Refining a nanobody against a Peptostreptococcus DUF2922 protein

The target, a DUF2922 domain-containing protein from Peptostreptococcus, was represented by this sequence: MNNKILLMRFKKEDNKAFSISIKAPRANVTEEEIKNVMDYIVDNSLIIPGGVAIVEAIDARLTSTTTEKIDLILE

The binder, a nanobody (VHH), started as: EVQLVESGGGLVQPGRSLTLSCAASGFTVSDYIMGWYRQAPGKQRELVAAIPPIGTLYADSVKGRFTISRDNAKNSIYLQMNSLRPEDTALYYCAAHSYRRLEPAYWGQGTQVTVSS

Backbone model:
Amino acid sequence: MNNKILLMRFKKEDNKAFSISIKAPRANVTEEEIKNVMDYIVDNSLIIPGGVAIVEAIDARLTSTTTEKIDLILE
Amino acid sequence: EVQLVESGGGLVQPGRSLTLSCAASGFTVSDYIMGWYRQAPGKQRELVAAIPPIGTLYADSVKGRFTISRDNAKNSIYLQMNSLRPEDTALYYCAAHSYRRLEPAYWGQGTQVTVSS
Repeated sequence: MNNKILLMRFKKEDNKAFSISIKAPRANVTEEEIKNVMDYIVDNSLIIPGGVAIVEAIDARLTSTTTEKIDLILE
Repeated sequence: EVQLVESGGGLVQPGRSLTLSCAASGFTVSDYIMGWYRQAPGKQRELVAAIPPIGTLYADSVKGRFTISRDNAKNSIYLQMNSLRPEDTALYYCAAHSYRRLEPAYWGQGTQVTVSS
């Protein structure tokens, strides 16, 4: 089970932020691959959120979440 | 030489499902960023789902309802569309984009999906 989320942040034409997330990205994904996909999204205007184009990639981050069940006997 | 052939479109009632197929020839689908796009009358073409090497991505309007997949043995991609809505009505295109910035994208001719009661 892959509990990672890749968040890619972009700037729109109206100077507002927009984020795209990928759940469970490939385990060995590289910085270069992330950059290439973000550049692809910007250069090809493939996603136009609310009719406002994405014009710039800002950054990306990878978040992992772990949950540990603590088996307690509660009164 | 390069060809993308979409199929599986049709007229369906709201809440029903369709599966679109895209058969590729002249290239290997695993070497490209494969995706599904749609264009409704009077609107710009928009991304529906893509399968880049880093993982799958979906437009917000289809998350949880649509699933993109790839079958390398059949050199094909698919779009499973569940819980269809009238606003999903569009001409749906399969596309292949190169990682190299100077190469043009390849597009299919499209398959019509109409969701109407």

The site combined the target's strand residues L6, M8, I20 and I22, a helical stretch including I34, V37, Y40 and N44, and loop residues such as R26, V29 and L46. Numbering is sequential along each chain, rather than by an antibody scheme. All structures and binding effects here were computed, not measured.

The starting nanobody, which could not be placed reliably on the target, was the initial running best. The first candidate changed its CDR2 loop with I54→F and ranked about the same, so it was not kept. With the placement still uncertain, no contacts could explain the tie.

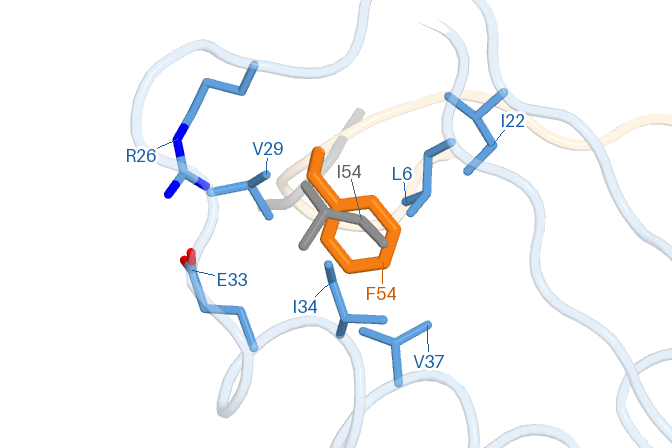
Binder change I54→F, with the old side chain gray, the new one orange and target residues, including L6, I34 and V37, blue. Only one of the repeated predictions is pictured each time, with dashes for its possible hydrogen bonds; the text follows the consensus of the predictions, so the two can differ.

I54→L/G55→Y ranked worse. It reshaped one aliphatic side chain and replaced a flexible glycine with a ring, but without a dependable pose neither change could be blamed.

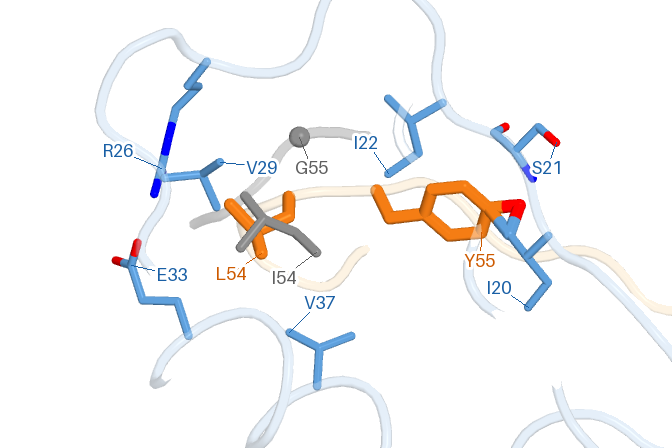
I54→L/G55→Y with target residues including I22, R26 and V37.

With L57→Q, also in CDR2, predicted affinity fell. Losing a hydrophobic side chain may have mattered, although the model offered no trustworthy contacts to confirm it.

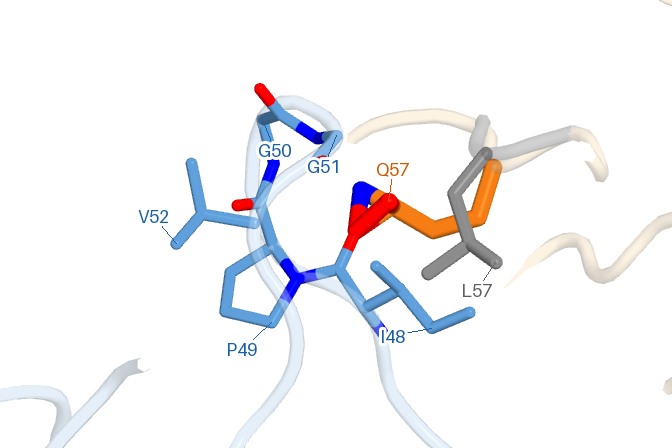
L57→Q with target I48 through V52, the old binder laid onto the new pose.

P53→M/L57→K was expected to hurt binding. It removed a rigid proline and put a charge in place of leucine, and the binding mode stayed unresolved.

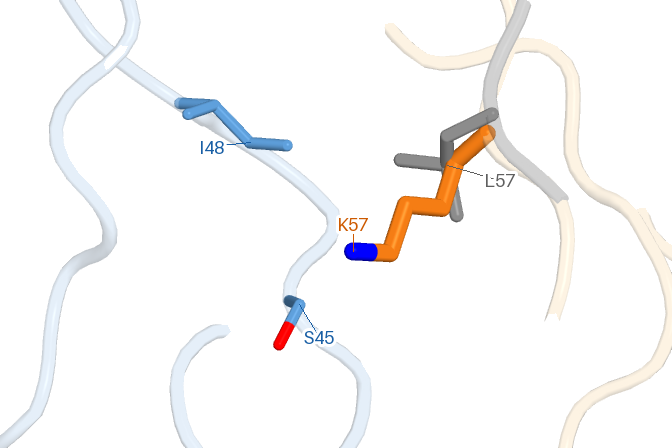
L57→K with target S45 and I48, the old binder superimposed on the new pose.

G55→E/R101→S, spanning CDR2 and CDR3, gave weaker predicted binding. Both changes made the nanobody more negative, but the uncertain complex could not show whether charge was responsible.

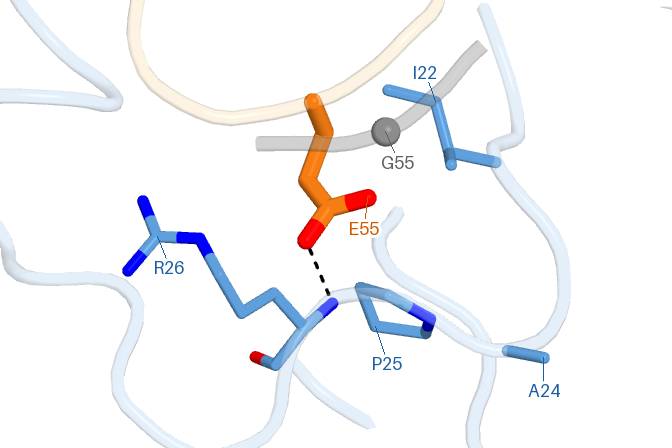
G55→E with target I22, A24, P25 and R26.

G55→R alone ranked worse. No reliable contacts accounted for this, though the loop may have needed glycine's small size or backbone freedom.

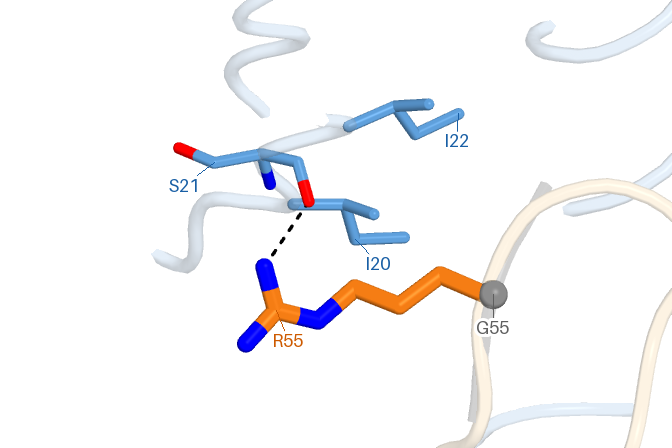
G55→R with target I20, S21 and I22, the old binder overlaid on the new pose.

For I54→L/R101→H, predicted affinity fell. The nanobody's position remained ambiguous, leaving the loss unexplained and the start still the running best.

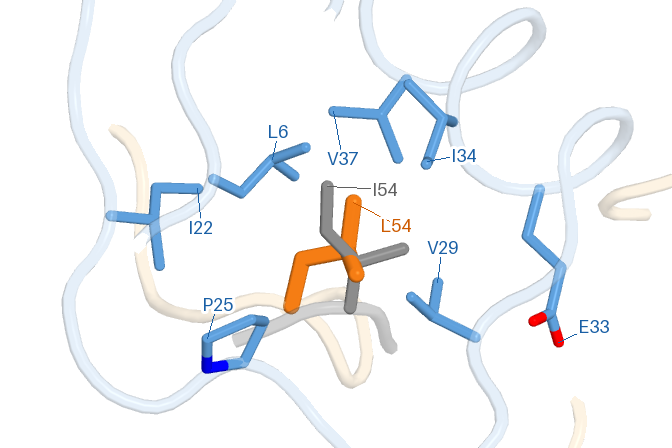
I54→L with target residues including L6, V29 and I34.

P52→L/L102→N raised predicted affinity sharply and became the running best. The nanobody now had a well-defined pose, in which its L52 in CDR2 lightly touched target I22, V37 and L46, while its N102 in CDR3 made no consistent contact. Leucine suited that nonpolar patch, and removing proline may have let CDR2 adopt a better shape. Because the changes came together, neither could take the credit alone.

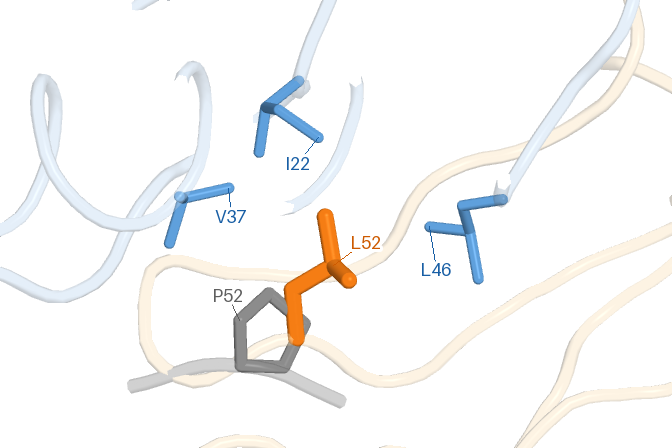
P52→L with target I22, V37 and L46.

On this new background, I54→L/G55→Y ranked far worse. Binder I54 had nestled against target M8, I22, V29, E33 and V37, with a hydrogen bond between its backbone and that of target R26, while binder G55 had grazed target I22. After the changes, the pose was no longer dependable. A bulky tyrosine may have disrupted this closely fitted loop, though the pair did not isolate its effect.

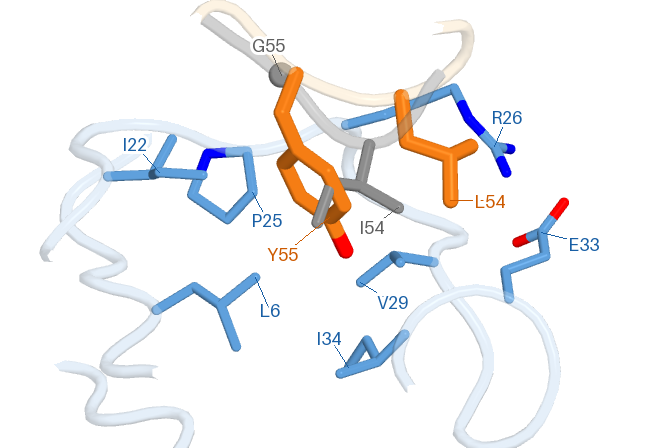
I54→L/G55→Y with target residues including I22, R26 and V29.

H97→L in CDR3 left predicted affinity essentially unchanged and was not carried forward. Histidine had rested against target Y40 and L46, whereas leucine only brushed them. Elsewhere, binder L47 gained packing against target L46, and binder P53 lost its packing against target V37. These shifts may have roughly cancelled.

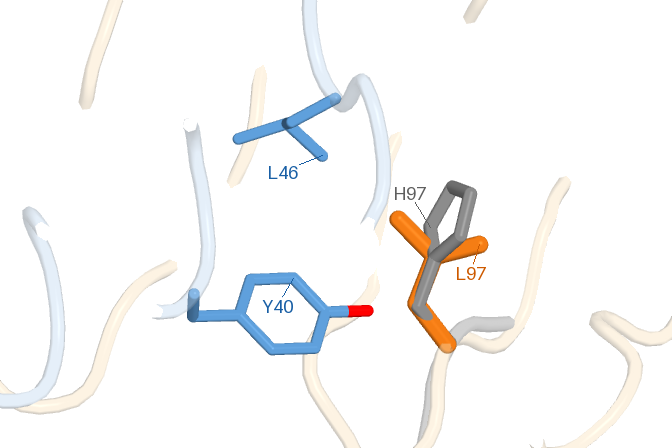
H97→L with target Y40 and L46.

Predicted binding was far weaker with L52→Y. Leucine's light contacts with target I22, V37 and L46 gave way to an uncertain placement. Tyrosine's larger ring and polar hydroxyl probably fitted poorly there: a light contact need not mean spare room.

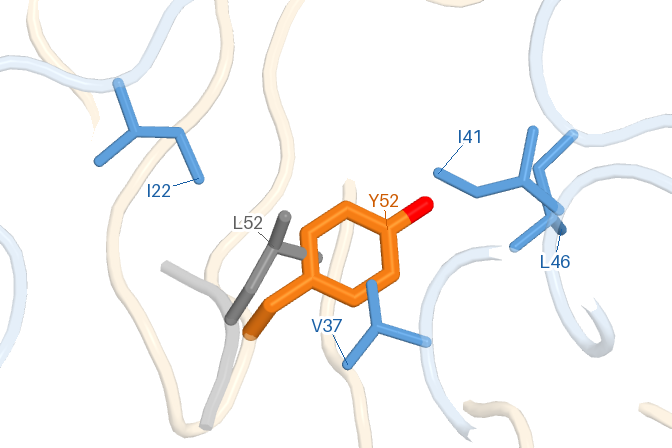
L52→Y with target I22, V37, I41 and L46.

G55→W was expected to hurt greatly. Glycine had only skimmed target I22, yet with tryptophan the complex lost its defined arrangement. Every candidate replacing this glycine had ranked lower, suggesting that its value lay in compactness or loop geometry.

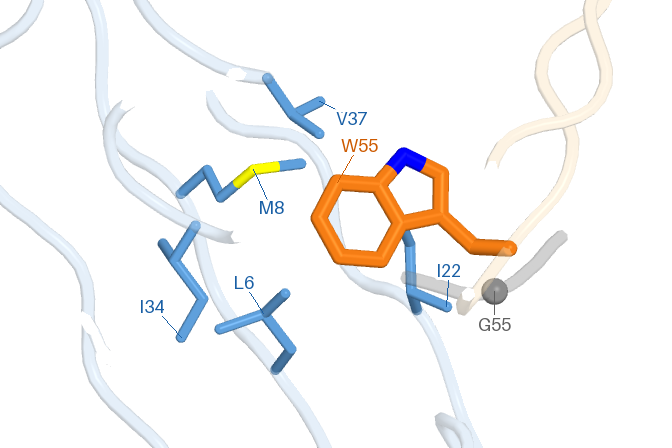
G55→W with target L6, M8, I22, I34 and V37.

With T56→L in CDR2, predicted affinity rose, and the change joined the running best. Threonine had made glancing contact with target I22 and K23, and leucine retained only the touch on I22. These contacts did not explain the gain; an effect on loop conformation was one possibility.

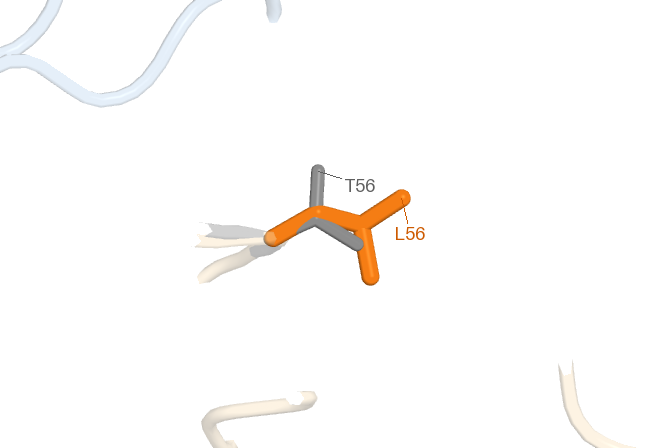
T56→L, with no target residue close enough to be drawn.

L57→E ranked far worse. Leucine had lain against target I20, and with glutamate the nanobody could no longer be placed with confidence. Burying a carboxylate against a hydrocarbon side chain is costly, and a need for nonpolar character here would also fit the earlier glutamine and lysine candidates.

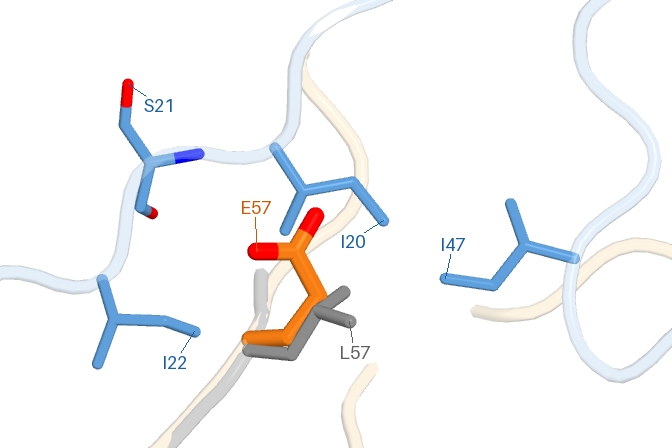
L57→E with target I20, S21, I22 and I47.

N102→Y made little difference to predicted binding, so the running best stood. Asparagine had just reached target N44, while tyrosine lightly met both D43 and N44. Binder R101 gained a salt bridge to target D43, but binder Y99 lost its packing against target N36 and V37 and its hydrogen bond to the V37 backbone. CDR3 appeared to trade one set of interactions for another.

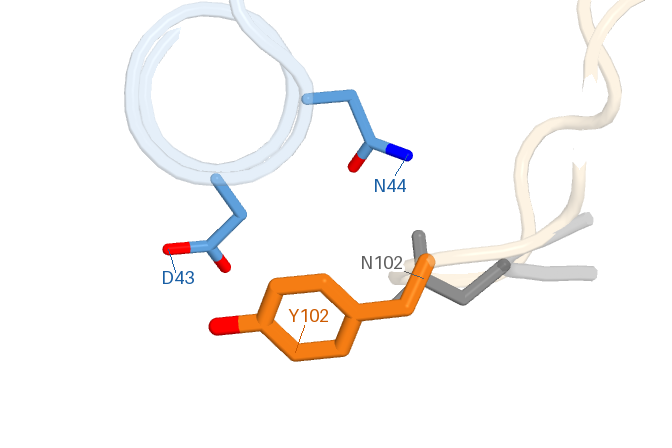
N102→Y with target D43 and N44.

Predicted affinity fell with I54→L/Y99→L. Binder L54 kept isoleucine's contacts and added target L6, I22 and I34. However, binder Y99 had packed against target N36, V37 and Y40 and hydrogen-bonded to the V37 backbone, whereas L99 merely grazed Y40. Losing the tyrosine plausibly outweighed both the added packing and a new hydrogen bond from the binder's S98 backbone to target Y40, although neither change was tested alone.

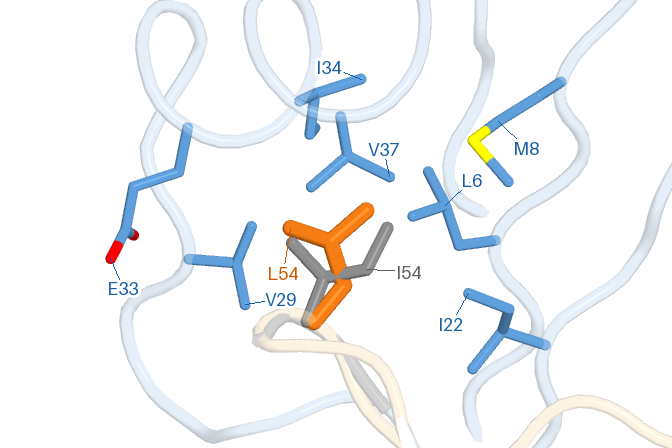
I54→L with target residues including L6, M8, I22 and I34.

I54→F, now made alongside binder L52, L56 and N102, gave far stronger predicted binding and became the running best. Phenylalanine kept the contacts with target M8, V29 and V37 and the backbone hydrogen bond to R26, gave up E33, and reached L6 and I34. The ring seemed to fill this hydrophobic pocket more completely. Binder L52 also settled against target I22, and binder I33 shifted from target Y40 to V37 and L46, although binder Y99 lost its contact with target N36 and its hydrogen bond to V37. The same change had been neutral at the start, suggesting that it paid off only once the loop was suitably positioned.

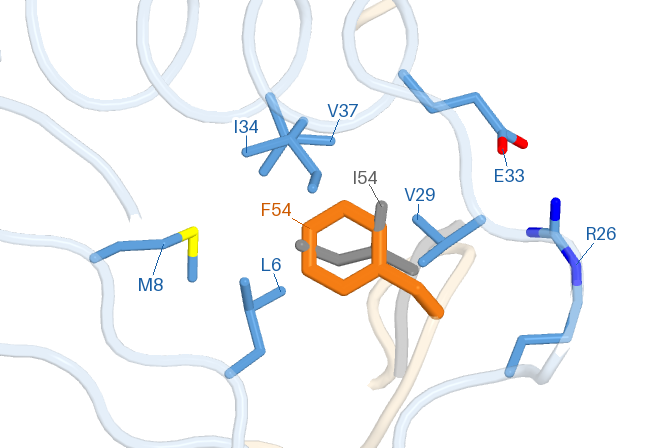
I54→F with target residues including L6, M8, V29, I34 and V37.

The best design overall carried P52→L/I54→F/T56→L/L102→N and ranked far better than the start, with a confidently modelled interface. Its sequence was: EVQLVESGGGLVQPGRSLTLSCAASGFTVSDYIMGWYRQAPGKQRELVAAILPFGLLYADSVKGRFTISRDNAKNSIYLQMNSLRPEDTALYYCAAHSYRRNEPAYWGQGTQVTVSS

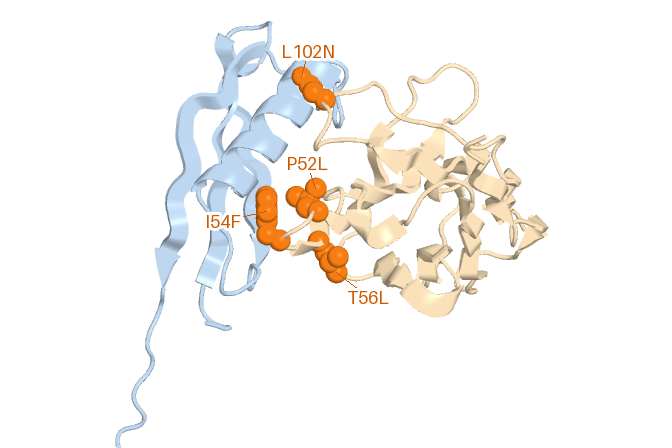
The whole final complex, with the target pale blue, the binder pale orange and the side chains that differ from the start as orange spheres.

The predictions favored a hydrophobic CDR2 spread across the target's strands and helix. Binder position 54 did best with an aromatic ring among target L6, M8, V29, I34 and V37, while the backbones of binder P53 and F54 hydrogen-bonded to target R26. Around that anchor, the preferred binder residues were leucine at 52 against target I22, glycine at 55, leucine at 57 against target I20 and, for less clear reasons, leucine at 56.

Beyond CDR2, the favored design set binder H97 and Y99, both ring-bearing, against target Y40, which also hydrogen-bonded to binder H97 and the E103 backbone. Binder N102 hydrogen-bonded to target D43 and N44, though tyrosine at 102 and leucine at 97 had each been tolerated. Binder I33 covered target V37 and L46, and in the framework, Y37 bonded to the target's L46 backbone and L47 leaned on target I47.

The predictions disfavored tyrosine at binder position 52, bulky or charged replacements for glycine at 55, polar or charged side chains at 57 and, less certainly, loss of the aromatic ring at 99.